# Design review: a nanobody against an Hsp20/alpha-crystallin family protein

## The starting design

The target is an Hsp20/alpha-crystallin family protein from a Candidatus Parcubacteria bacterium, possibly one domain of it. This family is best known for small heat-shock proteins, chaperones that work without ATP. The binder is a nanobody, a single antibody domain, whose residues are numbered sequentially along the chain shown.

Target sequence: MGFLEKLKKEKEIKEEKEEKIQNEDWLEKEGEVPVDVYQTKDYVVLEVPVAGVKPTDLEIYTEGDQVVIEGQRKVPEEDRDYLIQECFWGRFSRIVKIPIEVDFEKVEASLKDGLLIIKIPKISKTSGRKKITIK

Starting binder sequence: EVQLQESGGGLVQAGGSLRLSCAASGRTFSLRYMGWFRQAPGKEREFVAEISWLGSITYYADSVKGRFTISRDNAKNTVYLQMNSLKPEDTAVYYCAAQERLSRRYAYWGQGTQVTVSS

Co-folded model of the target and the binder:
């Protein structure tokens, strides 16, 4: 076994170990939550259906031009023998880049009837035409 | 890019407590979830606990729930694992791990710290 072959084999072993750790069952259950993003005159609004999720199971923050939504939908601790299982349970996340200028210092969030609503005011500079003076 | 350094491991008697620390350095602004994994002799590495960026969301393996508490201090770029009511079965090398912000997998790993629980 040559020197280069030994190095390749050692790299392959390390990569296999890292893949095995990353493929643990609970990690493979993380999902993305669907999001609608729209704007009104004064706001950008995100709407996120999170039925059964409590406010204490959500973490919402901003970083740069992005809104980050982290959460979990906890499986009840009762024994279950599913006949049909199509709902997502477990950890979920979504990262949304906001494509227009907004005031990330004034984000408001509410959760009602399983719908998470995040409102961000637009930055309202002069929105009309400005006359440029010629000297 | 990111380096993780564990500390706080050692030898402790059953029923005792230890607190592990994981200091992150480098491009820590790109981190997301951080967590702890462990590997006992002759076993595969297993998940122990993880915590979200702001610390509001935590997950625990069933075997440690109620005994271990994960926390983080982002001002210090440090994650902690408070381990109470330790059992011989908790004996393992404990690894700190971190997810990069746009990834669902743990990309960064520490070298591990040994925890030994004597009966």
């Amino acid at each position: 076994m040559g020197f280069l072959e030994k190095l390749k084999k050692e790299k392959e072993i390390k990569e296999e170990k890292e893949e095995k750790i990353q493929n643990e069952d609970w990690l493979e259950k993380e999902g993305e939550v669907p999001v609608d993003v729209y704007q009104t005159k004064d706001y950008v609004v995100l709407e996120v259906p999170v039925a059964g999720v409590k406010p204490t199971d959500l973490e919402i923050y901003t970083e740069g031009d992005q809104v980050v939504i982290e959460g979990q939908r906890k499986v009840p601790e009762e024994d279950r023998d599913y006949l049909i299982q199509e709902c997502f349970w477990g950890r979920f996340s979504r990262i949304v880049k906001i494509p227009i200028e907004v005031d990330f210092e004034k984000v408001e969030a509410s959760l009602k009837d399983g719908l998470l609503i995040i409102k961000i005011p637009k930055i309202s500079k002069t929105s009309g035409r400005k006359k440029i003076t010629i000297k | 890019e990111v380096q993780l350094q564990e500390s706080g491991g050692g030898l402790v008697q059953a029923g005792g407590s230890l607190r592990l620390s994981c200091a992150a350095s480098g491009r820590t602004f790109s981190l997301r979830y951080m967590g702890w994994f462990r590997q006992a002799p002759g076993k595969e590495r297993e998940f122990v606990a993880e915590i979200s960026w702001l610390g509001s969301i935590t997950y625990y393996a069933d075997s440690v729930k109620g005994r271990f508490t994960i926390s983080r201090d982002n001002a210090k770029n440090t994650v902690y694992l408070q381990m109470n009511s330790l059992k011989p079965e908790d004996t393992a090398v404990y690894y700190c791990a971190a997810q990069e912000r746009l990834s669902r997998r743990y990309a960064y790993w520490g070298q591990g710290t040994q925890v030994t629980v004597s009966s």

The starting design was modelled against a largely stranded face of the target, rich in glutamates. Its CDR1 residue Arg32 paired with the target's Glu30 and Glu70 and hydrogen-bonded to Ser93, although it also sat near a like charge, Arg91. In CDR2, Glu50 paired with target Arg91, while Ser52 to Ile57 ran along target residues 57 to 61, with Ile57 also reaching Glu70 to Gln72. In CDR3, Arg101 and Arg104 paired with target Glu63 and Glu32. Framework residues Phe37 and Phe47 rested against target Trp26.

All structures and outcomes here were computed, not measured, and whether any of these designs really binds is unknown. Each variant was compared with the working design, the best one so far.

## R101L

Binding with R101L was predicted to improve. This CDR3 arginine had lain against the target's Glu63 and formed a salt bridge with it. Leu101 gave up the charge pair but kept contact with Glu63 and added Val68. A plausible reason is that leucine suits nonpolar Val68 better than a charged side chain does. Nearby, Trp53 gained a backbone hydrogen bond to target Glu59. R101L was carried forward.

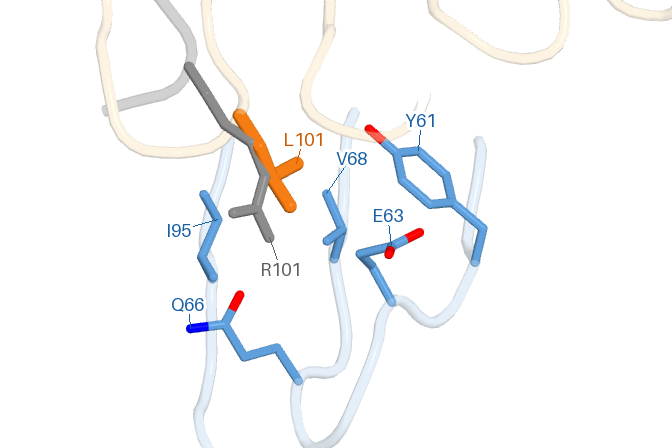
R101L in close-up, with the old side chain gray, the new one orange, and target residues including Glu63 and Val68 blue. In every panel, a dashed line is a polar contact in that particular model; the discussion ignores those that don't recur across predictions.

## F29Y with R104H

The F29Y/R104H variant's affinity for the target was estimated to be far lower than that of the working design. Phe29, in CDR1, had made only slight contact with target Glu63. Arg104, in CDR3, had paired with target Glu30 and Glu32. The variant's placement was too uncertain for its contacts to be read. Histidine carries less positive charge than arginine at neutral pH, which may have mattered beside two glutamates, but the edits were not separated. Neither was kept.

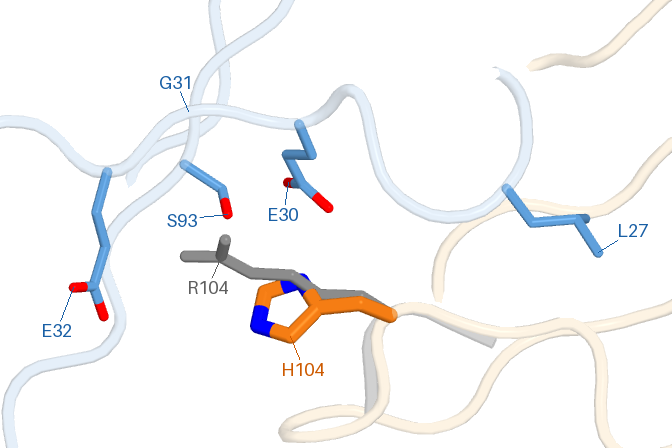
R104H laid onto the pose of the working design, near target residues Glu30, Glu32 and Ser93.

## I57L

Note re I57L: predicted to improve affinity for the target. Residue 57 closes the CDR2 stretch that lies along the target strands. Ile57 had touched Asp57, Leu58, Glu70, Gly71 and Gln72 of the target; Leu57 held Asp57, Glu70 and Gly71, picked up Glu59, and let go of Leu58 and Gln72. Both side chains are nonpolar and equal in size, and the contact changes do not clearly explain the gain. Leu57 joined Leu101 in the working design.

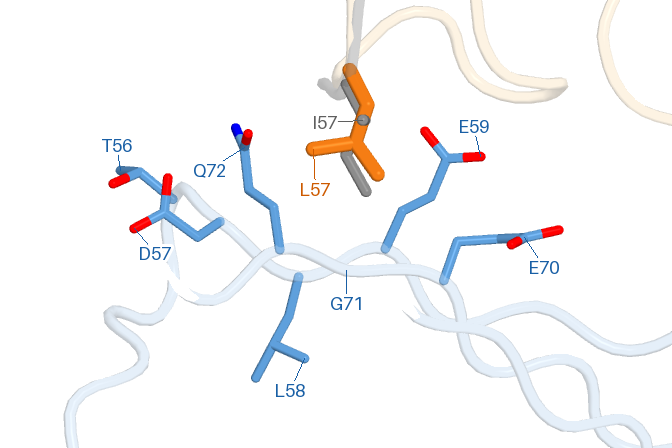
I57L in close-up, with target residues including Asp57, Glu59, Glu70 and Gly71.

## S56A

Binding with S56A was predicted to hold at about the same level. Ser56, in CDR2, had made two hydrogen bonds to target Glu59, one from its backbone and one from its side chain. Alanine cannot make the second, but the backbone bond remained and the small methyl group rested against Glu59. That surviving bond probably accounts for the small effect. The working design kept Ser56.

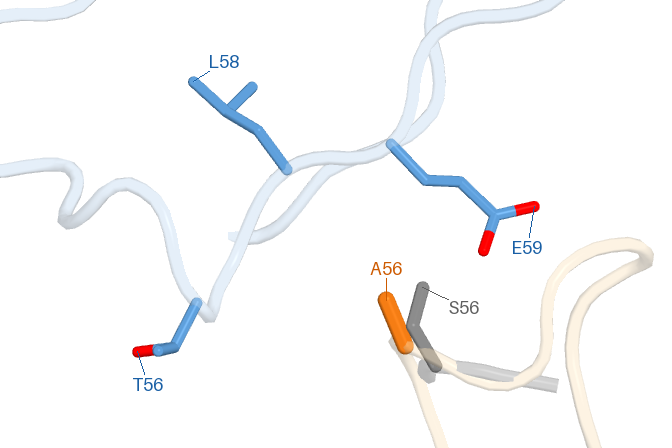
S56A in close-up, with target residues Thr56, Leu58 and Glu59.

## E50D with R104E

The E50D/R104E variant's affinity for the target was estimated to be far lower than that of the working design. Glu50, in CDR2, had formed a salt bridge with target Arg91, and Arg104 had by then settled against the target's Ser93 and Ile95. No dependable pose emerged for the variant. R104E puts a negative charge in a region that also holds target Glu30 and Glu32, so repulsion is a reasonable suspicion, yet the shorter Asp50 could equally have contributed. Both edits were dropped.

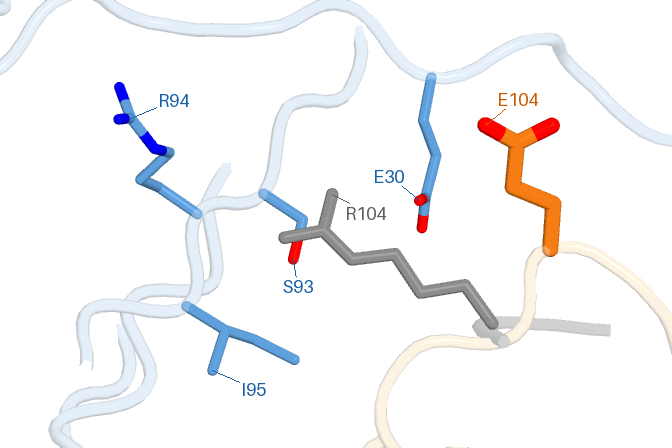
R104E laid onto the pose of the working design, near target residues Glu30, Ser93, Arg94 and Ile95.

## G55K

Note re G55K: predicted to weaken affinity for the target greatly. Gly55 sits in CDR2 and had given a backbone hydrogen bond to target Glu59. Lys55 retained that bond, but the whole binder shifted, and Arg104 lost its contact with target Ile95. The likeliest reason is bulk: glycine has no side chain, and lysine's is long. Gly55 stayed.

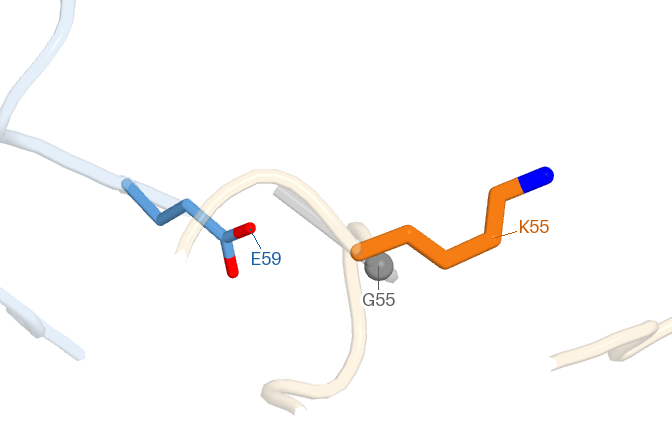
G55K in close-up, with target residue Glu59.

## G55P with Y59S

Binding with G55P and Y59S together was predicted to worsen greatly. Gly55 had again offered its backbone to target Glu59, while Tyr59, at the far end of CDR2, had lain against the target's Gln72 and Arg91. The model gave no reliable placement from which to read new contacts. Proline cannot donate a backbone hydrogen bond and serine is much smaller than tyrosine, so either edit might have done harm. The working design was unchanged.

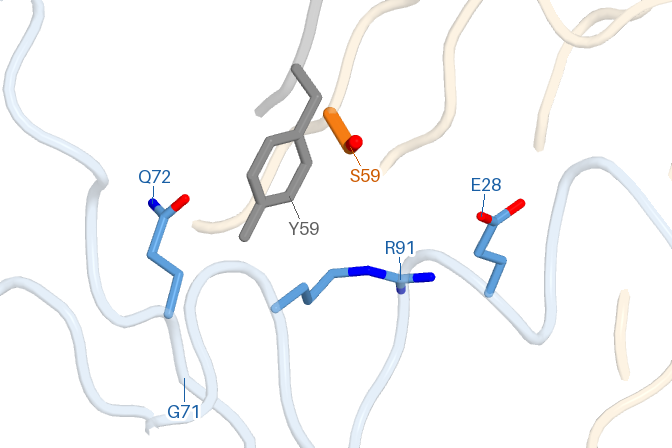
Y59S in close-up, with target residues Glu28, Gly71, Gln72 and Arg91.

## L54I

The L54I variant's affinity for the target was estimated to be far lower than that of the working design. Leu54, in the middle of CDR2, had made a backbone hydrogen bond to target Glu59 and covered Glu59 and Tyr61. Ile54 touched only Tyr61, and the pose moved: Trp53 lost its contacts with both target residues, and Ser56 lost its side-chain bond to Glu59. Isoleucine is as greasy and as large as leucine, so its different branching is the probable cause. Leu54 was retained.

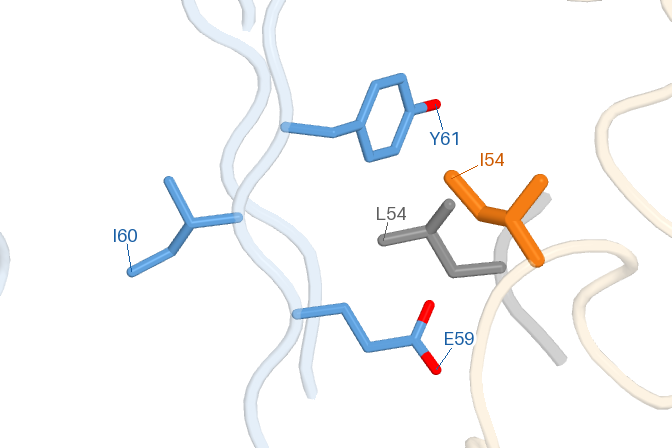
L54I in close-up, with target residues Glu59, Ile60 and Tyr61.

## W53R with Y59H

Note re W53R with Y59H: predicted to improve affinity for the target. Trp53, in CDR2, had lain against target Tyr61 and bonded through its backbone to Glu59. Arg53 kept both contacts and added a salt bridge with target Glu63. His59 still touched target Arg91 and exchanged its packing on Gln72 for a hydrogen bond. The new charge pair is an attractive explanation, but the two edits were never tested apart, so the credit is shared. Both entered the working design, alongside Leu57 and Leu101.

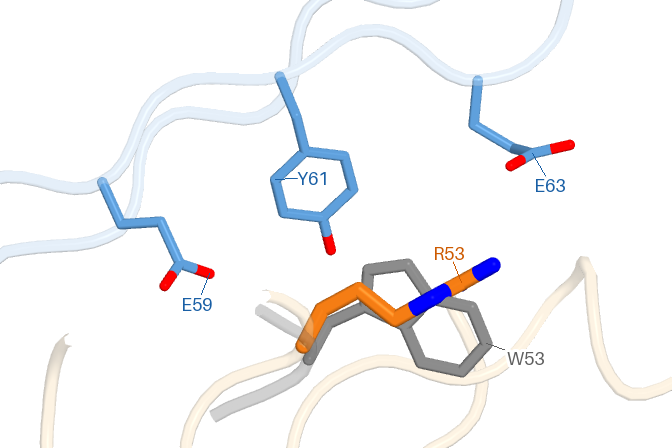
W53R in close-up, with target residues Glu59, Tyr61 and Glu63.

## S56A, on the updated design

Binding with S56A was predicted to hold, again at about the same level. As before, the side-chain hydrogen bond to target Glu59 disappeared, while the backbone bond persisted and Ala56 rested on Glu59. With the main link to Glu59 intact, the lost bond seems to have cost little. Ser56 remained in place.

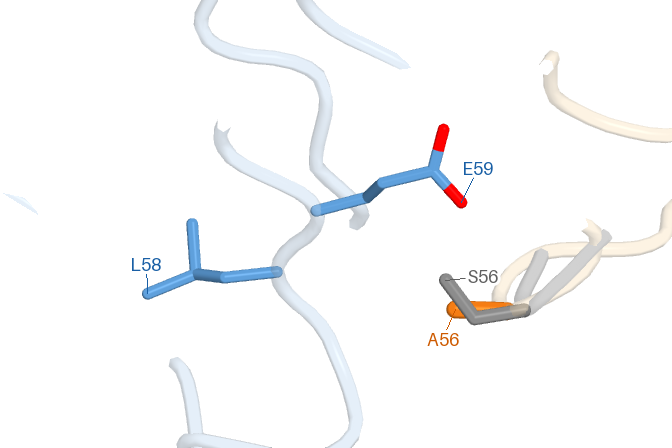
S56A on the updated design, with target residues Leu58 and Glu59.

## F29R with S56A

The F29R/S56A variant's affinity for the target was estimated to be close to that of the working design. Phe29 had been lying against target Glu63; Arg29 hardly reached it and formed no salt bridge. Ala56 behaved as it had alone. Arginine's charge could in principle suit a glutamate, but without a firm contact it probably had little to offer. Neither edit was adopted.

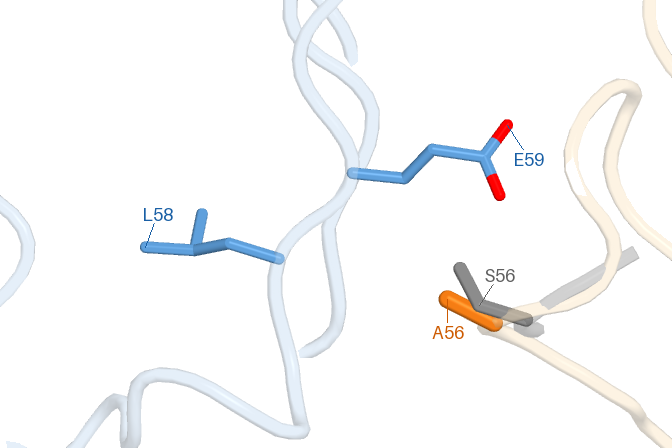
S56A from the paired variant, with target residues Leu58 and Glu59.

## R32G

Note re R32G: predicted to weaken affinity for the target greatly. Arg32, in CDR1, had paired with target Glu30 and Glu70, hydrogen-bonded to Ser93 and rested against Ile95, despite the nearby positive charge of Arg91. Gly32 kept no lasting contact, the pose shifted, and both Tyr33 and Leu101 lost contacts with target glutamates. Losing the positive charge between two glutamates is the natural explanation. Arg32 was kept.

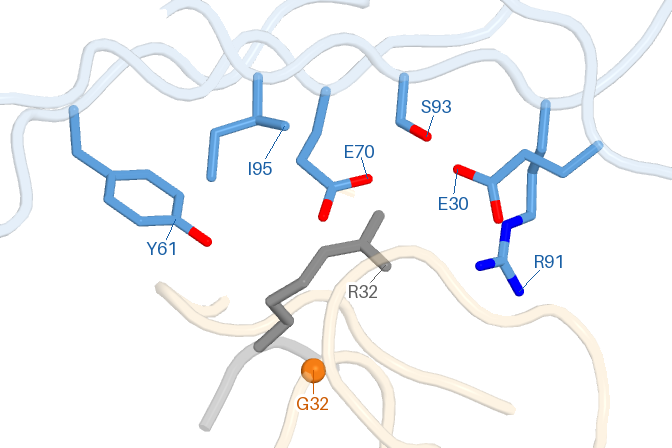
R32G in close-up, with target residues including Glu30, Glu70, Arg91 and Ser93.

## A107D

Binding with A107D was predicted to hold at about the same level. Residue 107, late in CDR3, had no lasting contact with the target either as alanine or as aspartate. Its distance from the target probably explains why a new negative charge mattered so little. The working design kept Ala107.

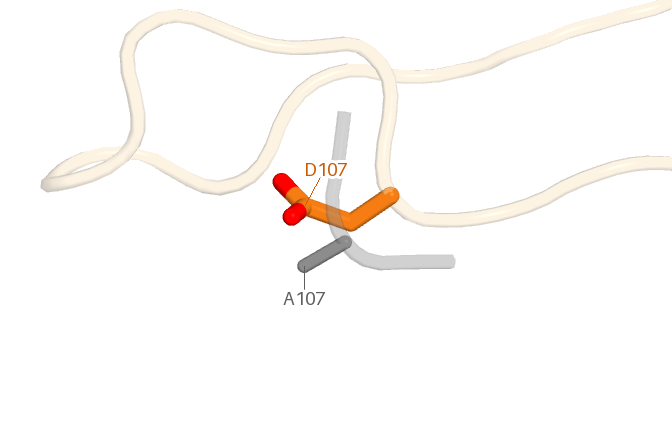
A107D in close-up, where no target residue lies close enough to be drawn.

## L102G

The L102G variant's affinity for the target was estimated to be close to that of the working design. Leu102, in CDR3, had only grazed target Gln66, and Gly102 made an equally slight contact with Ile95. With so little contact at stake, removing the side chain likely cost little. The edit was not taken up.

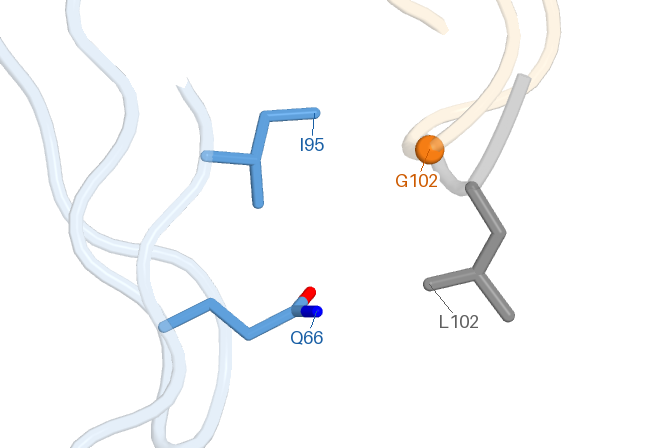
L102G in close-up, with target residues Gln66 and Ile95.

## L57F

Note re L57F: predicted to weaken affinity for the target. Leu57 had covered the target's Asp57, Glu59, Glu70, Gly71 and Gln72; Phe57 touched all of these and Leu58 as well. Elsewhere, however, Arg53 lost its backbone hydrogen bond to Glu59, and Tyr33 lost its contact with Glu70. The larger aromatic ring may have disturbed its neighbours. Leu57 stayed.

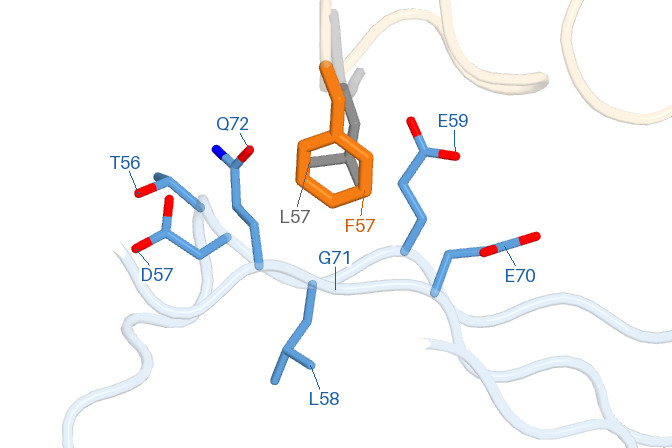
L57F in close-up, with target residues including Leu58, Glu59, Glu70 and Gln72.

## The resulting design

The best design overall carried R101L, I57L, W53R and Y59H, and its affinity was predicted to be far higher than that of the starting design.

Final binder sequence: EVQLQESGGGLVQAGGSLRLSCAASGRTFSLRYMGWFRQAPGKEREFVAEISRLGSLTHYADSVKGRFTISRDNAKNTVYLQMNSLKPEDTAVYYCAAQELLSRRYAYWGQGTQVTVSS

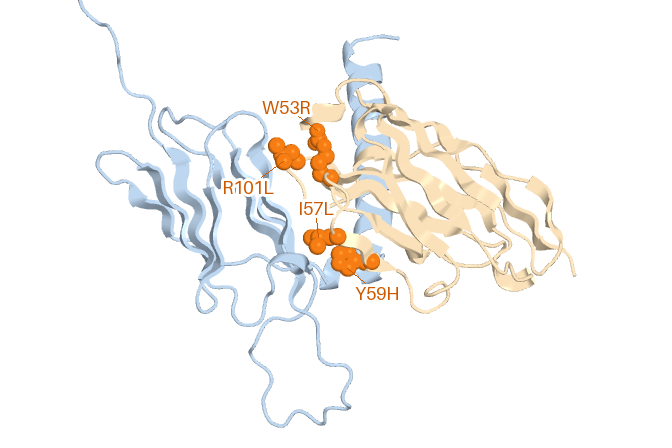
The whole final complex, with the target pale blue, the binder pale orange, and the side chains that differ from the start shown as orange spheres.

## What this target wants from a binder

The predictions favor a positive charge facing the target's glutamates, placed precisely. Arg32 served Glu30 and Glu70, and removing it was costly. Arg53 served Glu63, though its benefit was only seen together with His59. More charge was not always better: leucine outdid arginine at position 101, and Arg29 brought no gain alongside S56A.

CDR2 should lie close along the target strand around Glu59. There the predictions favor leucine at 54, glycine at 55 and a mid-sized aliphatic side chain at 57, where leucine ranked above both isoleucine and phenylalanine. Isoleucine at 54 and lysine at 55 are best avoided; proline at 55 also looks risky, though it was tried only with Y59S.

Keeping Glu50 opposite Arg91 and Arg104 near Glu30 is sensible but less certain, because their replacements were tested only in combinations. Positions 56, 102 and 107 tolerated the single edits tried, leaving some freedom there for other needs.